Tuning a minibinder against a CNP1-like protein

The target is a CNP1-like family protein from the Rhizobium/Agrobacterium group. Its binding site spans a sheet of strands, a neighboring helix and the loops around them.

Target sequence: MRVFLAASATLAAVSAQAAEWQTYSNDRYGFTVEVPPGFVMQRAPDNGDGGTFLGRNGDRIFVFGTFLVDLFFDDEARNRIVQAKKLGWDISYSRIEPDWASYSGTKGDRILYVRGNWLCKDAAAFVHLEYRSRDRKAYDAIVKRMIASLKPVGCPE

Starting binder, 90 residues: MTKREQILELLRAALAELRANGGDDAKQSPSARFFINEAAYQLTQLAARLGREDERFRSLAEQFEQIPTDPTRQSRRFIEAGEELLRLLE

Folding the sequences together gives this model.
């Protein structure tokens, strides 16, 4: 009989890049999202805010949640676009709806793509991708799949 | 646990991370730096809300707001502002 203890769904200690799409779950804010292959989850601070995934060529994926303090989701998205611009991103695309937003831009040879979704309990989830401009076409499919996979969980009925 | 209490838990975790690295910005991983900046962003909003009734918190909101976009002494500035916030809430 084979022992399966090392193959449990607790891949939080993954030491190598995953070969397949894997699910990230965040219990603090209540969401799940799929992460593409070729990214290695980094050790995160013990606050439960999100996960960092590093790929080749300096590619980065951050998935995280935040609480909405006295503002609606669309205001949160506008504020984050302002912050991205302060960090040097040239934001050339944005779409903001009451319960979701996407925005993207460039800094040098890098692309930023962010998707945010309102969650129940006055919180939001964000997927933040940074990648090379020359990889844009490959990342279009990755972004589409990640956005489709971003789901709230644990919401009251 | 209230939303305020959960945000303060985030502050305490960020402080612990920064103290473990001796407050040295050069020793922060990109992952830690990103989440410290996210903590500063969320603490800006909490301090601003508290500052509607108490000017001392409005000054803290201004301090947190600058951290994600000004790399100079980020760790020390976060620690100083974060410890002051906790002290004011005692």
């Amino acid at each position: 009989m084979r022992v399966f203890l090392a193959a449990s769904a607790t891949l939080a200690a993954v030491s190598a890049q995953a070969a397949e799409w894997q699910t990230y779950s965040n219990d603090r804010y209540g969401f799940t999202v799929e992460v593409p292959p070729g990214f290695v989850m980094q050790r995160a601070p013990d606050n439960g805010d999100g996960g960092t995934f590093l790929g080749r060529n300096g590619d980065r994926i951050f998935v995280f949640g935040t609480f909405l303090v006295d503002l609606f989701f669309d205001d949160e998205a506008r504020n984050r676009i302002v912050q991205a611009k302060k960090l040097g991103w040239d934001i050339s695309y944005s779409r903001i709806e009451p319960d979701w937003a996407s925005y993207s831009g460039t800094k040098g040879d890098r692309i930023l793509y962010v998707r945010g979704n309102w969650l129940c309990k006055d919180a939001a989830a964000f997927v933040h991708l940074e990648y090379r401009s020359r990889d844009r076409k490959a990342y279009d499919a990755i972004v589409k799949r990640m956005i489709a996979s971003l789901k709230p969980v644990g919401c009251p009925e | 646990m209230t939303k305020r209490e959960q945000i303060l838990e985030l502050l305490r975790a960020a402080l612990a991370e920064l103290r473990a690295n001796g407050g040295d910005d050069a020793k922060q991983s990109p992952s830690a730096r990103f989440f410290i900046n996210e903590a500063a962003y969320q603490l800006t909003q909490l301090a601003a809300r508290l500052g509607r009734e108490d000017e001392r918190f409005r000054s803290l909101a201004e301090q947190f707001e600058q951290i994600p976009t000004d790399p100079t002494r980020q760790s020390r500035r976060f620690i100083e502002a974060g410890e002051e916030l906790l002290r004011l809430l005692e």

The structures here are computed, and the effect of each swap is inferred from them, so nothing is measured.

At the start, the binder's first helix lies along the target's Arg28, Asn47, Phe67 and Val69, while its second crosses the sheet and meets the target's helix. Each round modifies the best design so far.

The first round tries Asn21His/Glu53Arg, which likely favors complex formation. Neither old residue has a steady target contact. His21, on the binder's first helix, now grazes the target's Arg43, and Arg53, on the second, just reaches Asp70. The binder's Arg49 also gains a hydrogen bond to the backbone of Val69. A positive charge may suit the acidic Asp70 better than a negative one, though neither swap can take the credit alone. Both are kept.

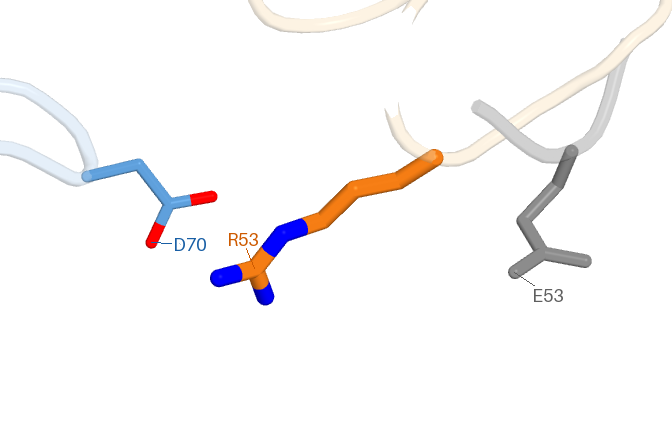
Glu53Arg near the target's Asp70, with the old binder laid onto the new pose, the old side chain in gray, the new one in orange and target residues in blue. In every panel, a dashed line is a polar contact in that particular model; the text counts only contacts that most of the models share.

His21Phe/Arg49Lys is expected to leave binding about as it is. Phe21 rests against the target's Arg43 and Pro45, while Lys49 keeps the backbone hydrogen bond and leans on Val69 and Leu71. However, the binder's Phe35 loses touch with Gly50 and Phe64. The gains and losses may cancel, and the pair is not adopted.

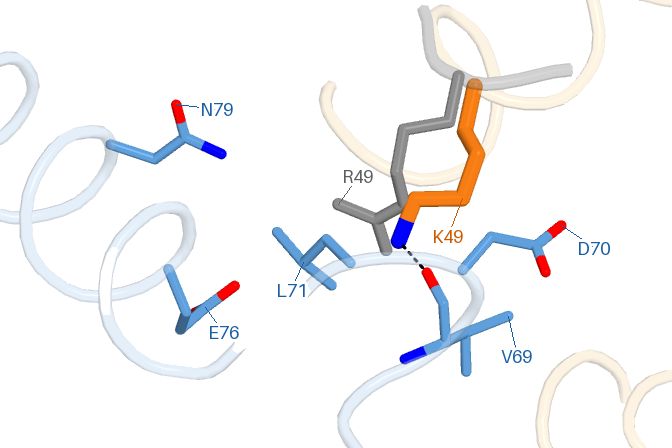
Arg49Lys beside the target's Val69, Asp70, Leu71, Glu76 and Asn79.

Next comes Tyr41Trp, and the predicted result is a decline in binding. Tyr41, in the middle of the binder's second helix, lies against the target's Asn79, Arg80 and Gln83 and hydrogen bonds to Glu76. Tryptophan touches all four but loses the hydrogen bond. That suggests the tyrosine hydroxyl matters on this polar helix, and Tyr41 stays.

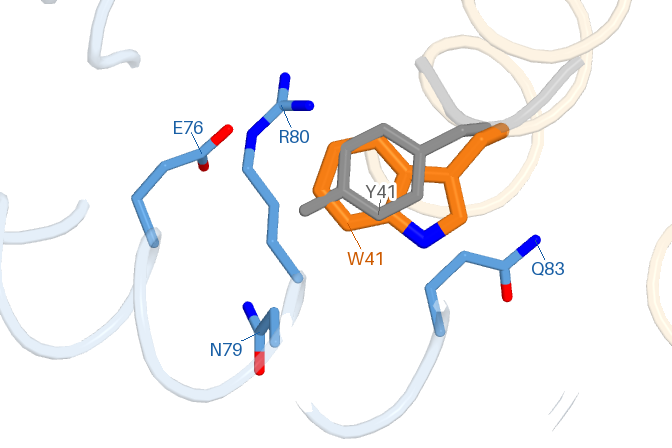
Tyr41Trp with the target's Glu76, Asn79, Arg80 and Gln83.

For Glu9Asn/His21Ala/Phe34Trp, the model predicts a large loss relative to the best design so far. On the first helix, Asn9 gives up glutamate's salt bridge to the target's Arg28 and its contact with Phe67, and Ala21 no longer reaches Arg43. On the second, Trp34 still meets Phe62 and Phe64 but misses His128. Lost charge pairing and an oversized ring are both plausible causes, and all three swaps are dropped.

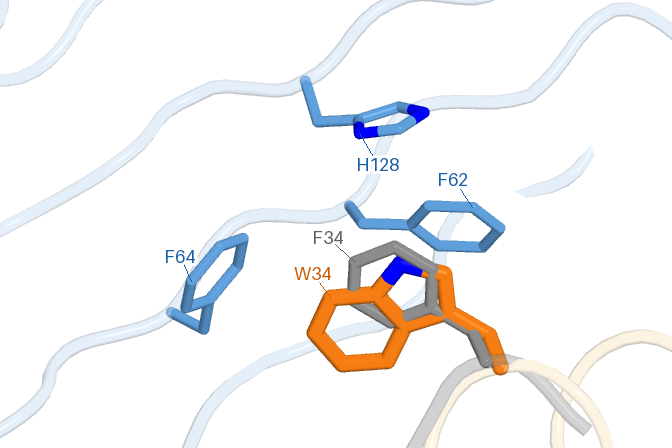
Phe34Trp with the target's Phe62, Phe64 and His128.

Phe35Tyr is expected to leave the complex essentially unchanged. Phe35, on the second helix, touches the target's Pro45, Gly50 and Phe64. Tyrosine keeps only Pro45 of these and adds a hydrogen bond to Thr52, while the binder's Ser31 loses its own bond to that threonine. This looks like an even trade, so Phe35 remains.

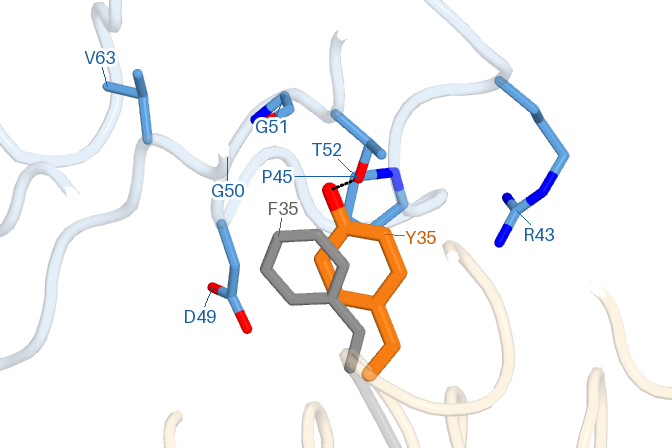
Phe35Tyr among target residues including Pro45, Gly50 and Thr52.

One helical turn away, Ser31Gln likely has little effect on complex formation. Glutamine gives up serine's hydrogen bond to the target's Thr52 and instead lies against both Thr52 and Leu54. The hydrogen bond appears replaceable, but a longer polar side chain brings no predicted advantage, and the swap is set aside.

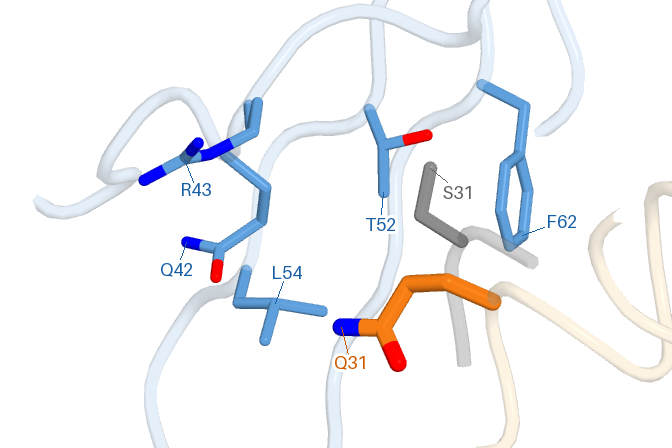
Ser31Gln near the target's Gln42, Thr52, Leu54 and Phe62.

Gln6His/His21Ser/Arg53Asp is expected to weaken binding. His6, on the first helix, keeps glutamine's contact with the target's Phe67 and adds a hydrogen bond to Arg28. Ser21 and Asp53 lose their predecessors' light contacts, and the binder shifts, taking its Lys3 away from Asp70 and its Ile7 off Val69. Putting an acid back near Asp70 may contribute, though that swap is not tested alone. None of the three is kept.

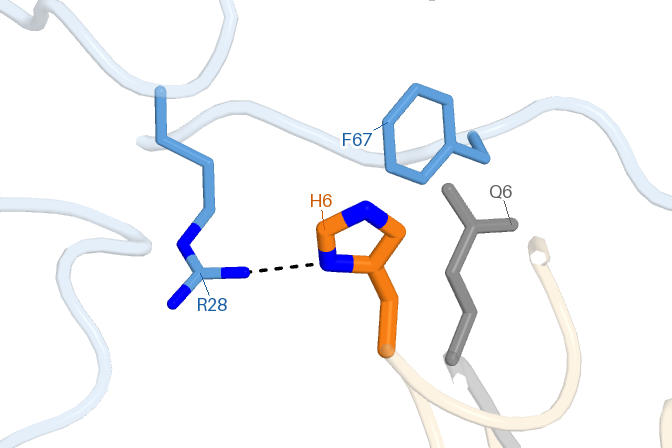
Gln6His with the target's Arg28 and Phe67, with the old binder laid onto the new pose.

Position 31 changes again with Ser31Ile, and the computed outcome is improved binding. Like glutamine, isoleucine trades the hydrogen bond for contact with the target's Thr52 and Leu54. The binder's Phe35 also moves from Gly50 and Phe64 onto Phe62, and its Asn37 meets Leu87. Since glutamine reaches the same two residues without a gain, the likely difference is that a branched, nonpolar side chain better suits this greasy part of the sheet. Ile31 is carried forward.

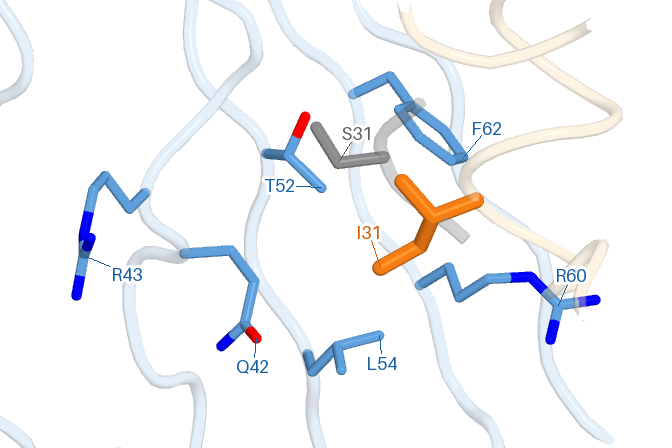
Ser31Ile with target residues including Thr52, Leu54 and Phe62.

Gln6Asn/Asn37Arg comes out far behind the best design so far in predicted binding. Asn6 still touches the target's Phe67, and Arg37, on the second helix, still touches Leu87. Elsewhere, the binder's Lys3 slips off Val69 and its Arg49 picks up Asp70. These small changes do not explain so large a drop, and both swaps are discarded.

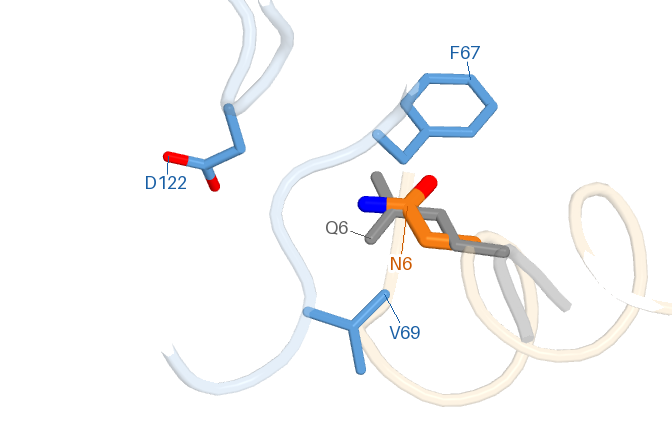
Gln6Asn near the target's Phe67, Val69 and Asp122.

Phe34Ala is expected to weaken the complex. The binder's Phe34 sits against a cluster of target rings, Phe62, Phe64 and His128, and alanine reaches none of them. Neighboring Phe35 loses its hold on Phe62 as well. The loss most likely comes from leaving this aromatic patch uncovered, so phenylalanine stays.

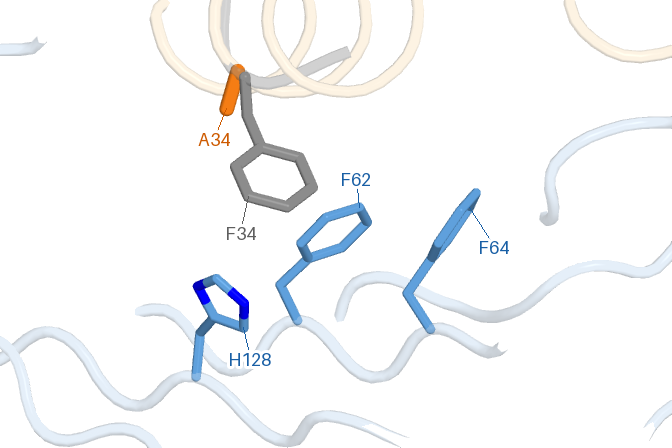
Phe34Ala opposite the target's Phe62, Phe64 and His128.

Glu17Asp/Gln42Thr/Thr69Asn likely favors complex formation. On the first helix, Asp17 loses glutamate's hydrogen bond to the target's Asn47 and only skims Asn47 and Pro45. On the second, Thr42 gives up glutamine's hydrogen bond to the target's Thr66. Asn69, in a binder loop, brushes Lys86, where threonine had no steady contact. The contacts do not account for the gain, though they suggest that neither hydrogen bond is essential. All three swaps join the best design so far.

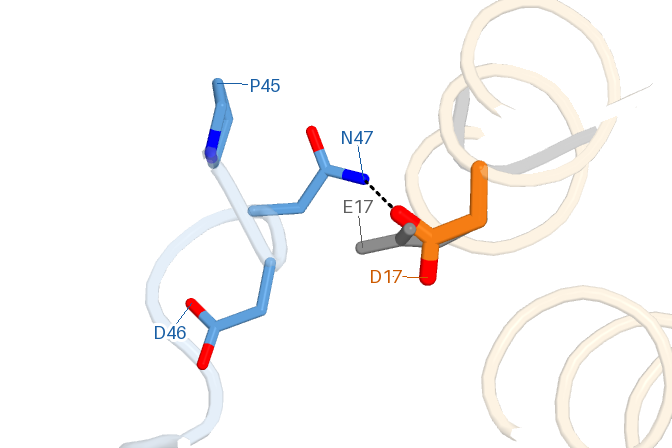
Glu17Asp beside the target's Pro45, Asp46 and Asn47.

Tyr41Asp/Leu46Phe is expected to weaken binding sharply. The model can no longer place the binder with confidence, so the new contacts are unknown. Aspartate removes the ring that lay along the target's helix and would bring a negative charge near Glu76. Phenylalanine adds bulk where the binder's Leu46 rested on Val69. Either could be responsible, and neither is kept.

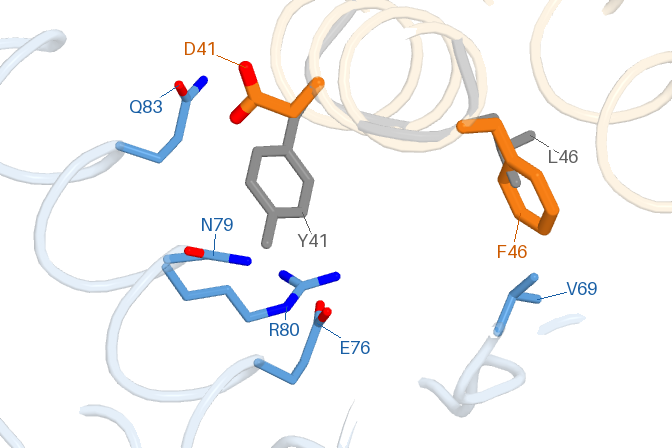
Tyr41Asp/Leu46Phe laid onto the earlier design's pose, with the target's Val69, Glu76, Asn79, Arg80 and Gln83.

The next swap is Ala16Val, with no real change in predicted binding. Neither side chain at this first-helix position makes steady contact with the target, so the extra nonpolar bulk presumably has nothing to press against. Ala16 remains.

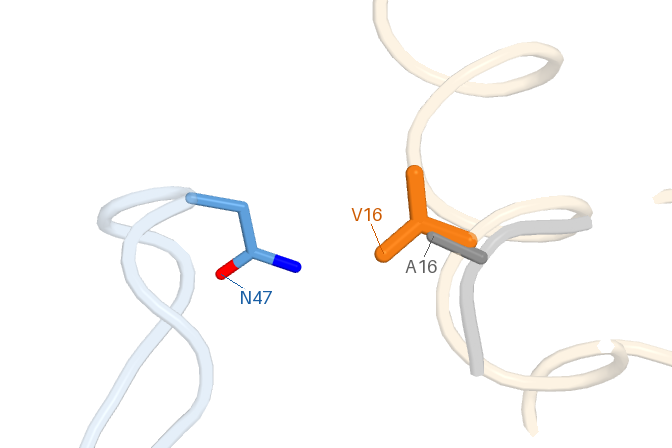
Ala16Val near the target's Asn47.

With Phe34Pro, modelled binding falls below that of the best design so far. Proline still touches the target's Phe62 and Phe64 but misses His128, and the binder's Ile31 comes off Phe62. Its small ring offers less surface, and it lacks the backbone hydrogen that helices normally use for hydrogen bonding. As with alanine, poorer coverage of the aromatic patch is a likely cause, and the swap is dropped.

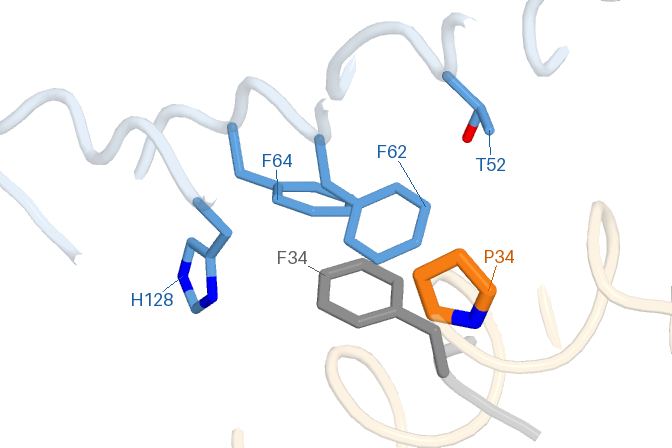
Phe34Pro with the target's Thr52, Phe62, Phe64 and His128.

Glu9Ala/Tyr41Gln is expected to loosen the complex. Ala9 only grazes the target's Arg28 and Phe67, with no salt bridge. Gln41 retains just Gln83 of tyrosine's four partners, and the binder's Arg49 loses a salt bridge to Glu76. Both helices give up polar contacts, so the cost cannot be pinned on one swap. Glu9 and Tyr41 stay.

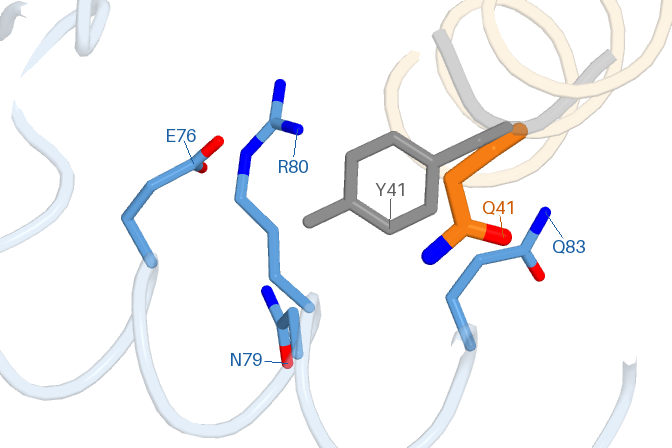
Tyr41Gln with the target's Glu76, Asn79, Arg80 and Gln83.

Asp17Asn likely leaves complex formation much as it is. Aspartate makes only glancing contact with the target's Pro45 and Asn47, and its neutral counterpart makes no steady contact at all. The negative charge at this position seems to matter little, and Asp17 is retained.

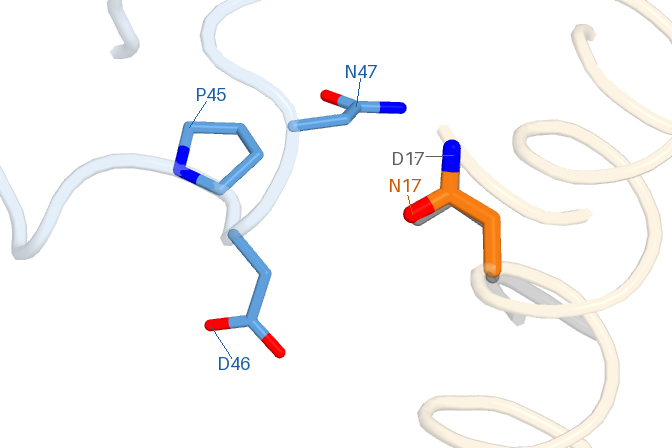
Asp17Asn beside the target's Pro45, Asp46 and Asn47.

Gln6Asp/Glu38Val is expected to weaken binding severely, and no reliable placement of the binder emerges. Before the swaps, Gln6 rests on the target's Phe67, and Glu38, on the second helix, forms a salt bridge with Arg80. Valine cannot make that bridge, and aspartate would put a charge by Phe67 and the acidic Asp122. Either might unseat the binder, and both are discarded.

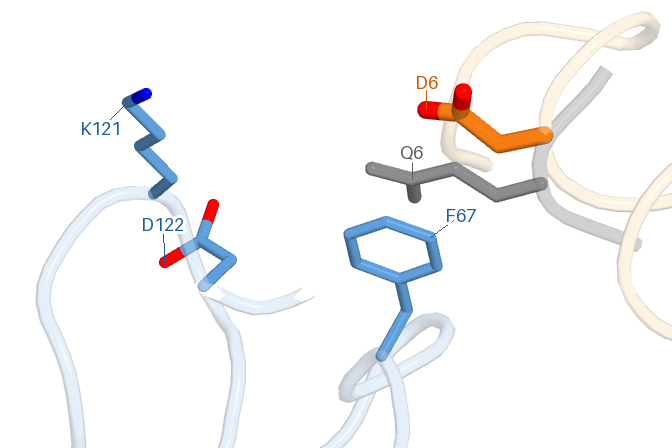
Gln6Asp near the target's Phe67, Lys121 and Asp122.

Met1His/Phe35Leu brings a steep decline in predicted binding. At the binder's tip, His1 loses methionine's contact with the target's Phe67. Leu35 no longer meets Phe62 and only just reaches Thr52, and the whole binder shifts. Losing nonpolar contact with two target rings is a plausible explanation, though each swap's share is unknown. Neither is kept.

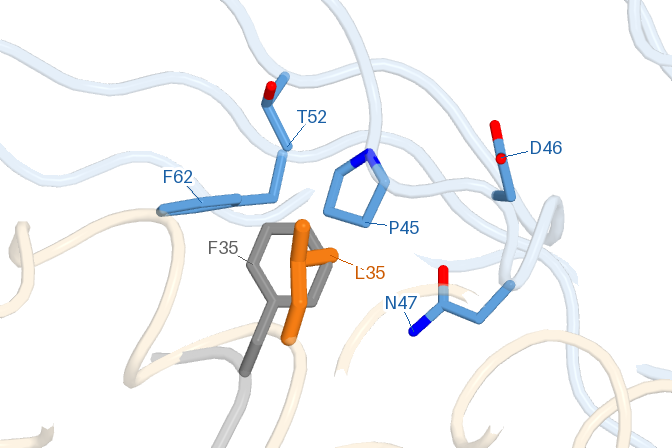
Phe35Leu among target residues including Pro45, Thr52 and Phe62.

The overall best design comes from round 11 and carries Glu17Asp/Asn21His/Ser31Ile/Gln42Thr/Glu53Arg/Thr69Asn. Its predicted binding is far better than that of the starting design, and its interface is modelled with confidence.

Final binder: MTKREQILELLRAALADLRAHGGDDAKQSPIARFFINEAAYTLTQLAARLGRRDERFRSLAEQFEQIPNDPTRQSRRFIEAGEELLRLLE

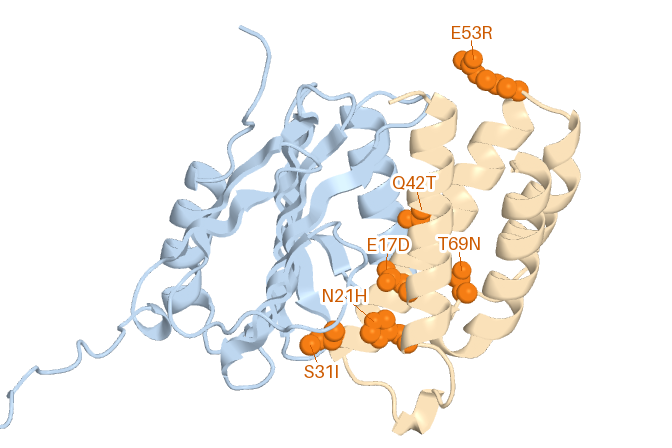
The whole final complex, with the target in pale blue, the binder in pale orange and the side chains that differ from the start as orange spheres.

On the target's sheet, the predictions favor nonpolar coverage: phenylalanine at binder position 34 over Phe62, Phe64 and His128, isoleucine at 31 against Thr52 and Phe62, and probably an aromatic ring at 35. Along the target's helix, they favor tyrosine at 41, with its hydroxyl reaching Glu76. The single swaps to avoid are alanine or proline at 34 and tryptophan at 41, while binder positions 16 and 17 tolerate the modest changes tried.

The remaining preferences are less certain, because they rest on combined swaps or on modelled contacts alone. The binder's Met1, Gln6 and Leu10 cover the target's Phe67, and its Ile7 and Leu46 cover Val69. Salt bridges join the binder's Lys3, Glu9, Glu38 and Arg49 to the target's Asp70, Arg28, Arg80 and Glu76, respectively. The predictions favor preserving these contacts and keeping acidic side chains away from binder positions 6, 41 and 53.